# Fitting a minibinder to a SUKH-3 domain

How does a small helical protein grip a surface where aromatic rings lie among charged side chains and exposed backbone? It has to cover the rings while finding partners for the polar groups it shields from water. That was the problem posed by this site on a SUKH-3 domain-containing protein from Hymenobacter.

The target sequence: MPAFPDDVHHSLAEAGWFEGRTVSTAGYQQDTLRRQLTWLPTAAAFLREFGGLHCYFTRQDQSTTRMQFEIQQAAALLDLHRLRTEYEPRVPGRKLSLVGQAYTDPLCLLVDTKGTFYGACEEGIYHIADTVPLALEAIVMDLPFREL

The starting minibinder, 90 residues long: MKEKYEKEFLKLKKKKGMNNMYPGDPRKSMIRLLINTDDEEKRELIIKDFEENLREYGVKKGSKIYVLLQEFKDTKDIEKLKEILKILES

Predicted structure:
Amino acid sequence: MPAFPDDVHHSLAEAGWFEGRTVSTAGYQQDTLRRQLTWLPTAAAFLREFGGLHCYFTRQDQSTTRMQFEIQQAAALLDLHRLRTEYEPRVPGRKLSLVGQAYTDPLCLLVDTKGTFYGACEEGIYHIADTVPLALEAIVMDLPFREL
Amino acid sequence: MKEKYEKEFLKLKKKKGMNNMYPGDPRKSMIRLLINTDDEEKRELIIKDFEENLREYGVKKGSKIYVLLQEFKDTKDIEKLKEILKILES
């Protein structure tokens, strides 16, 4: 199976992604733990390939937007109390790690212990996809998410 | 808040410098994107994200990077972006 559709591949490659990309996650881990956020192996695996990327693309309404995986920037928007009391109780395993953000409103991107991607904004949490390729596709192509 | 992790974070930040603390530093990628796009909506969004990243990396507003960025905004002179990139790569 191809890793990504052409539009998704283009956005990632433009941002600096390439197949087999590997970056250190030590800084991401220390920043996460400093903020008292959970650091899951699934987040480490994702950020090892995609960490630090800022990807720009067009939504279905023709507006330009982004997804990004520099978690210190995304962490400023994540309310720890809401994470613990609103988001985590609604997902299997009840543990979530921050991996980035998407769009301009913005949506925090979270992964659980099995690598499933969720998006969270204020009181809402949404299932995006169960794998990295499907999650990035759903985000870039502006596909519907399932509200939990 | 765990003070132990705060100390480790500050130590890592000092040891590696801001540009090297997070491999895949997005500031270089953002400037390269700005150089290579003429889409104004995309440019505006990238500039907004870049300025937020400068703030997060502790770059002071009077710095050469901010001066060059403002000159680019005013003149659209790509050479100003190339100068920023040289600073980020040094």

All structures here were computed, and every verdict on binding was predicted from a modelled interface rather than measured.

At the start, the binder's third and fourth helices lay across target His54, Tyr56 and Thr64, with salt bridges to Glu14 and Arg66. Its first helix and a loop met the target helix carrying Tyr28 and Arg34. Each mutant was compared with its parent, the best design up to that point.

## 1. Tyr22Phe + Ile46Val + Glu56Gly

Tyr22Phe + Ile46Val + Glu56Gly ranked far higher than the starting design. In the binder's loop, losing the hydroxyl at position 22 removed a hydrogen bond to target Gln72, but the ring still rested against Gly27, Tyr28 and Gln72, and now reached Asp31. In helix 4, the smaller Val46 stayed on target Tyr56, while Gly56 traded a glancing contact with Gln72 for one with Gln73. Removing an acid near target Glu70 may have helped, but no single mutation could be credited. All three were carried forward.

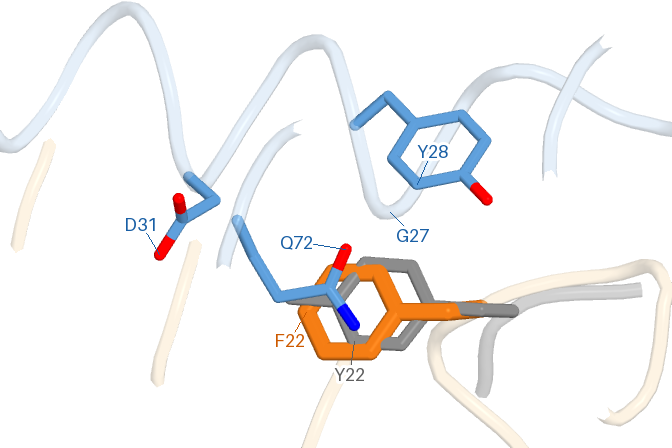
Tyr22Phe, with the old side chain in gray, the new one in orange, and target Gly27, Tyr28, Asp31 and Gln72 in blue. Each close-up shows one of several predicted models, with close polar atoms joined by dashes; the discussion ignores those that don't recur across predictions.

## 2. Tyr5Trp

Tyr5Trp ranked far lower than the parent. In helix 1, the tyrosine had lain against target Leu33 and Arg34, whereas tryptophan met Ala26. Binder Glu6 also lost its salt bridge to Arg34, and binder Phe9 left Asp31 and Arg34. In this setting, the larger ring apparently changed how the helix sat.

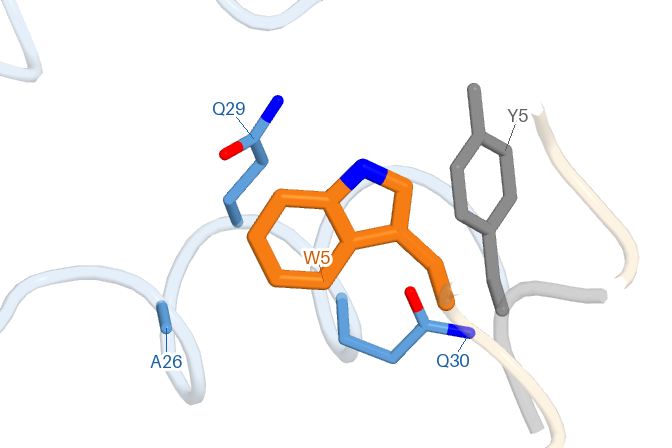
Tyr5Trp near target Ala26, Gln29 and Gln30, with the parent laid onto the new pose.

## 3. Leu12Asn + Met21Gln + Pro26Lys

With Leu12Asn + Met21Gln + Pro26Lys, the design ranked far lower. In the parent, Leu12 of helix 1 had covered target Ala26 and Gln30, Met21 of helix 2 had grazed Gly27, and Pro26 of helix 3 had rested on Glu70. The mutant could not be placed reliably, so its contacts were unknown. Making these nonpolar side chains polar plausibly cost packing.

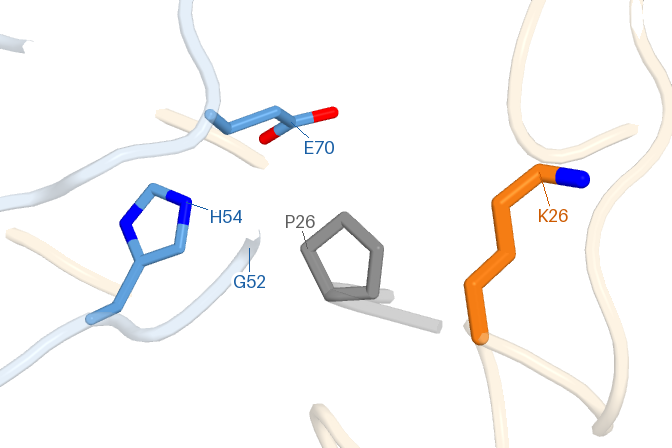
Pro26Lys laid onto the parent's pose, beside target Gly52, His54 and Glu70.

## 4. Pro26Gly

Pro26Gly ranked higher and became the parent. Where proline had simply leaned on target Glu70, the glycine backbone hydrogen-bonded to Glu70 and to the backbone of Gly52. Proline has no amide hydrogen to donate, so freeing that nitrogen and removing the ring probably suited this polar patch. Elsewhere, binder Met21 settled onto target Gly27 and binder Asn53 gained a hydrogen bond to Gln73, although Pro23 left target Val23.

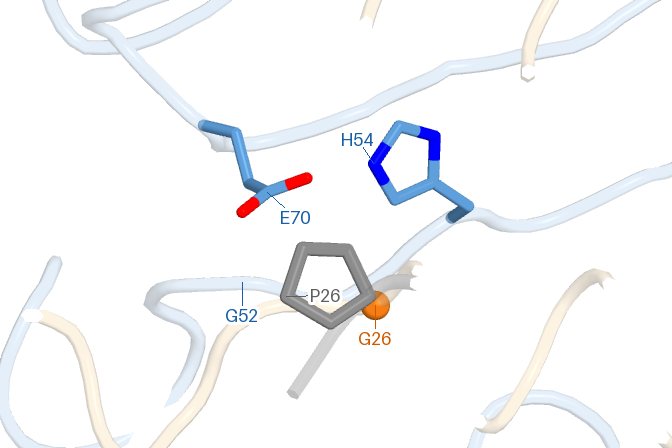
Pro26Gly with target Gly52, His54 and Glu70.

## 5. Leu33Val

Leu33Val moved the design higher in the ranking and was kept. This helix 3 position retained target Glu14 and Tyr56 and added Ala15. The pose shifted, and binder Ser29 came against Leu53, hydrogen-bonding to the backbones of Ala15 and His54. Helix 1 gave up contacts with target Gln30, Leu33 and Gln36. The shorter side chain seemingly let helix 3 sit closer, which outweighed those losses.

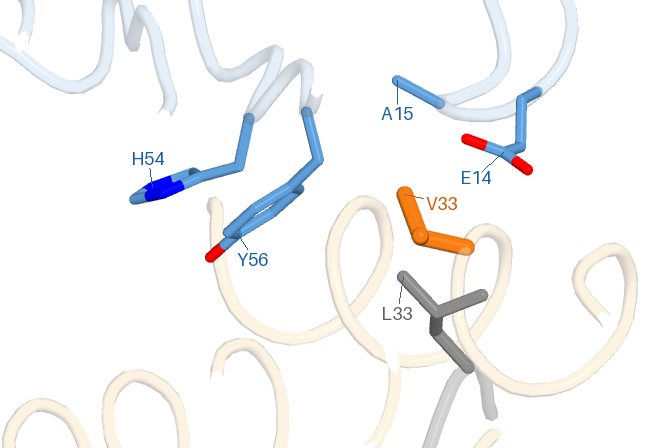
Leu33Val among target Glu14, Ala15, His54 and Tyr56.

## 6. Glu41Asp

Glu41Asp ranked about level with the parent, which stayed in place. The helix 4 glutamate had pressed against target Thr64, which the shorter aspartate only brushed, and binder Asp49 lost its packing against Arg66. Those close contacts appeared to contribute little.

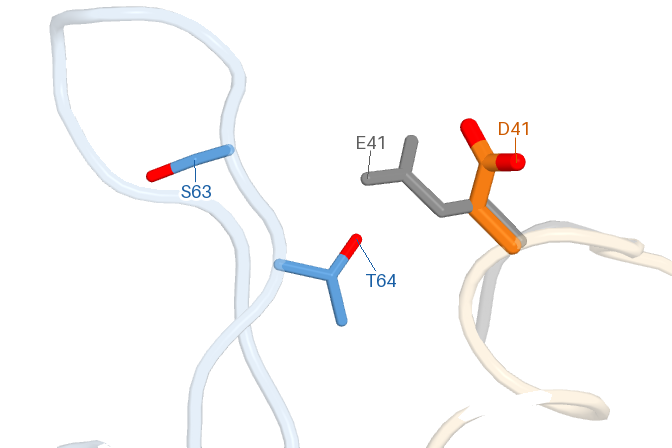
Glu41Asp beside target Ser63 and Thr64.

## 7. Asp25Asn

The Asp25Asn mutant ranked far lower. This loop aspartate had only skimmed target Gly52, yet with asparagine the binder took a different pose, leaving position 25 loosely beside Thr104 and Asp105. The negative charge may have mattered indirectly, but the old contact did not explain so large a drop.

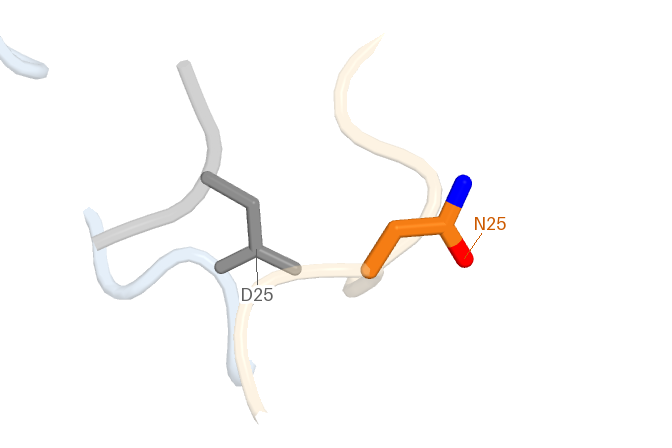
Asp25Asn, with the parent laid onto the new pose and no target residue close enough to draw.

## 8. Asn19Glu

Asn19Glu left the ranking essentially unchanged and was not kept. Neither side chain at this helix 2 position made lasting contact with the target, so the added charge presumably faced solvent.

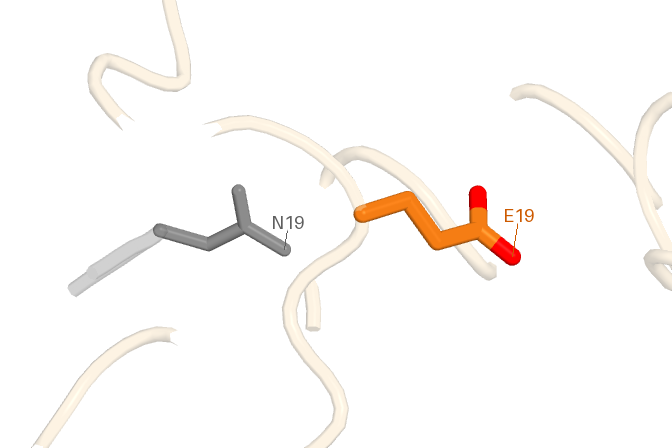
Asn19Glu in an overlay of parent and mutant, with no target residue in drawing range.

## 9. Ser29Lys

Ser29Lys sent the design far lower. In helix 3, serine had fitted against target Leu53 while hydrogen-bonding to the backbones of Ala15 and His54. Lysine instead formed a salt bridge with Glu122, in a different pose. The original niche was probably too tight for it, and the new ion pair did not compensate.

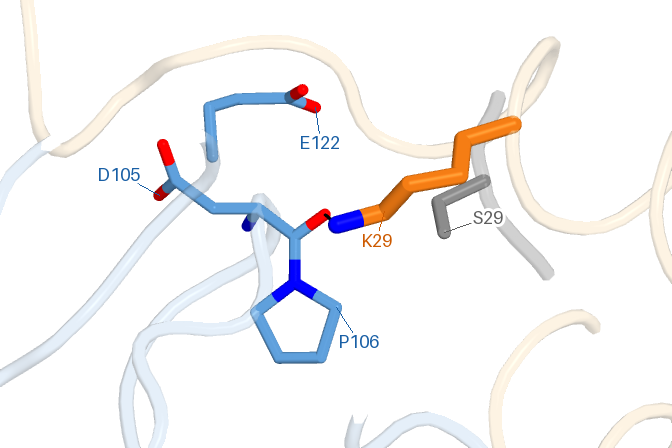
Ser29Lys near target Asp105, Pro106 and Glu122, with the parent laid onto the new pose.

## 10. Pro23His

Pro23His ranked alongside the parent and was set aside. The loop proline had made only a faint contact with target Tyr28, and histidine made an equally faint one with Glu70. Little seemed to be lost or gained.

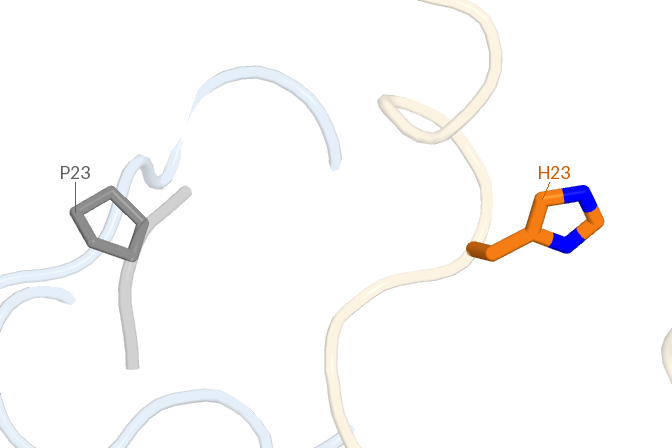
Pro23His with the binders superimposed and no target residue near enough to show.

## 11. Pro23Ser

Pro23Ser made no real difference to the ranking, so proline stayed. Serine gave up the light touch on target Tyr28 and found no regular partner, suggesting that the interface did not depend on proline's rigidity here.

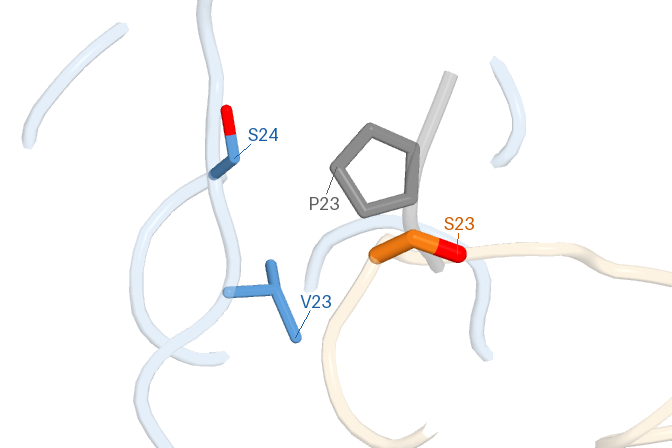
Pro23Ser near target Val23 and Ser24.

## 12. Phe9Leu

Phe9Leu roughly tied with the parent and was not adopted. By now the helix 1 phenylalanine only grazed target Asp31 and Arg34. Leucine made no persistent contact, while binder Phe22 gained packing against Gln72. The ring at position 9 appeared dispensable in this parent.

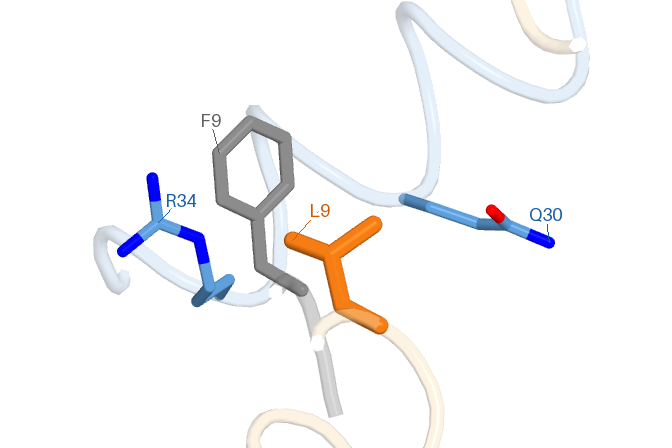
Phe9Leu near target Gln30 and Arg34, with the parent laid onto the new pose.

## 13. Tyr5Lys + Leu12Arg + Asp49Ser

Together, Tyr5Lys + Leu12Arg + Asp49Ser ranked far lower. Asp49 in helix 4 had hydrogen-bonded to target Tyr56 and formed a salt bridge with Arg66. Serine, in a different pose, merely brushed Arg66, Gln73, Leu77 and Gln101. In helix 1, Tyr5 had rested on target Arg34 and Leu12 had lain near it, but neither replacement held a contact. The lost salt bridge and repulsion from Arg34 were both plausible causes, and this mutant could not separate them.

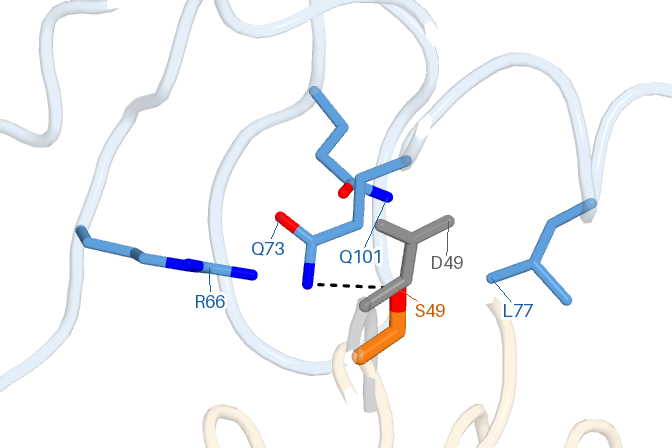
Asp49Ser with target Arg66, Gln73, Leu77 and Gln101, the parent overlaid on the new pose.

## 14. Phe9Gln + Pro23Ile + Glu41Ser

The ranking held about steady with Phe9Gln + Pro23Ile + Glu41Ser, and the parent was retained. As the pose shifted, Gln9 lost the marginal contacts with target Asp31 and Arg34, and Ile23 skimmed Glu70 instead of Tyr28. Ser41 replaced packing against Thr64 with a hydrogen bond to it. This fitted the tolerance each position had shown alone.

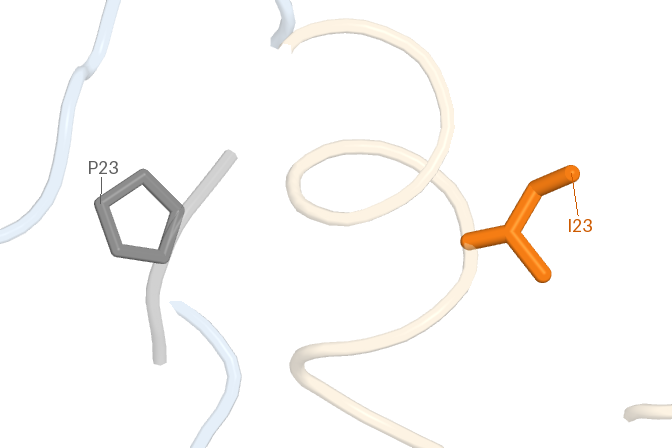
Pro23Ile in an overlay of the binders, with no target residue close enough to draw.

## 15. Glu41Gln

Glu41Gln ranked about the same as the parent and was not carried forward. The pose shifted, and glutamine let go of target Thr64 without finding another partner. Neither the charge nor the contact seemed necessary at position 41.

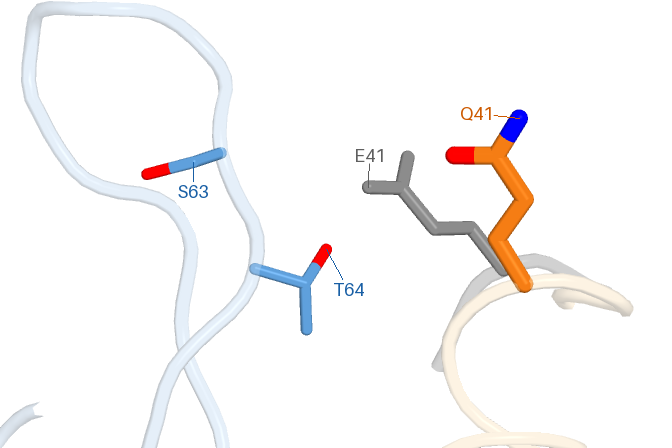
Glu41Gln beside target Ser63 and Thr64.

## 16. Tyr5Trp + Met21Leu + Asn53Asp

Tyr5Trp + Met21Leu + Asn53Asp came out lower than the parent. This time tryptophan kept target Arg34 and added Asp31, while Leu21 lost methionine's light contacts with Ala26, Gly27 and Gln30. In helix 4, Asn53 had hydrogen-bonded to target Glu70 and Gln73. Aspartate kept the bond to Gln73 but put a negative charge beside Glu70. Repulsion was a reasonable explanation, though the other mutations may have contributed.

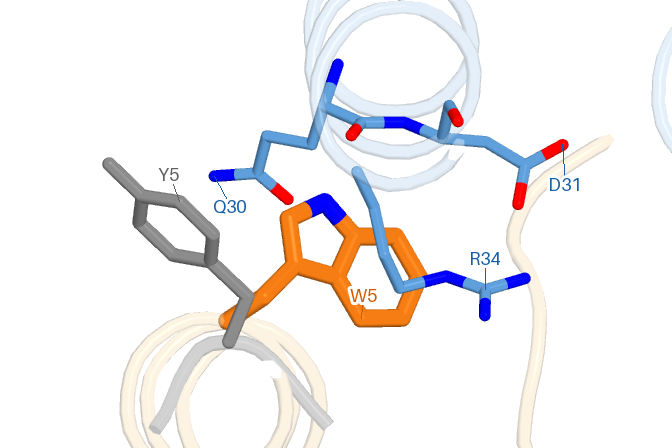
Tyr5Trp with target Gln30, Asp31 and Arg34, the parent overlaid on the new pose.

## 17. Met21Phe + Gly24Lys + Met30Leu

Met21Phe + Gly24Lys + Met30Leu ranked far lower. The binder adopted another pose, with Phe21 away from the Gly27 region and against target Tyr103, Leu107, Cys121, Tyr126 and Phe145. Position 30 in helix 3 exchanged His54 for Leu77 and Pro106, and loop position 24 remained without a partner. The new hydrophobic contacts apparently could not replace the original interface, though which mutation drove the move was unclear.

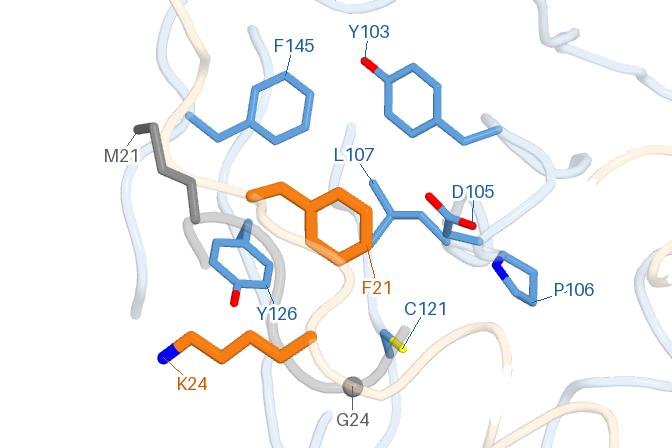
Met21Phe + Gly24Lys near target Tyr103, Leu107, Cys121, Tyr126 and Phe145, with the parent laid onto the new pose.

## What this target wanted

The best design was mutant 5, which carried Tyr22Phe + Pro26Gly + Leu33Val + Ile46Val + Glu56Gly. It ranked far higher than the start, and its interface was predicted with confidence.

Its sequence: MKEKYEKEFLKLKKKKGMNNMFPGDGRKSMIRVLINTDDEEKRELVIKDFEENLRGYGVKKGSKIYVLLQEFKDTKDIEKLKEILKILES

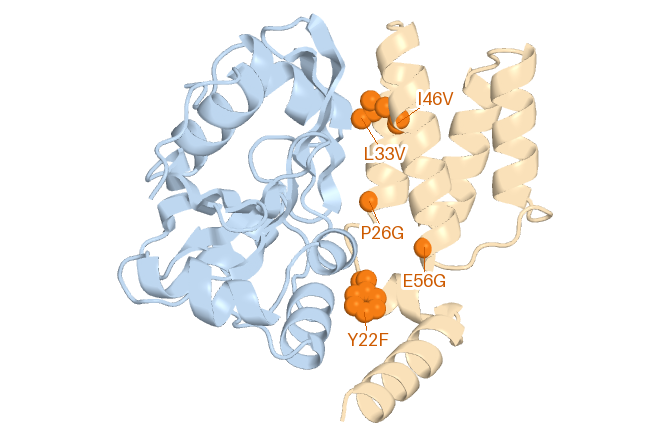
The final complex, with the target pale blue, the binder pale orange, and side chains that differ from the start as orange spheres.

The predictions favored an interface carried by binder helices 3 and 4. In helix 3, they favored small residues near the target's backbone: glycine at 26, a hydrogen-bonding serine at 29 and valine at 33. Alongside these, Met30 covered target His54 and Asn36 bonded to the backbone of Glu14.

In helix 4, the favored design placed the aliphatic Leu45 and Val46 on target Tyr56, surrounded by matched polar groups. Binder Lys42 paired with target Glu14, Asp49 with Arg66 and Tyr56, and the neutral donors Asn53 and Tyr57 with Glu70. In helix 1, tyrosine at 5, against target Arg34, was preferred to tryptophan, while binder positions 9, 19, 23 and 41 tolerated the substitutions tried.

The predictions argued against lysine at 29 and asparagine at 25. Less directly, through combined mutations, they also argued against removing the acid at 49 or setting like charges beside target Glu70 or Arg34. Above all, they favored a close fit at this site, since every mutant that moved to a wholly different pose ranked far lower.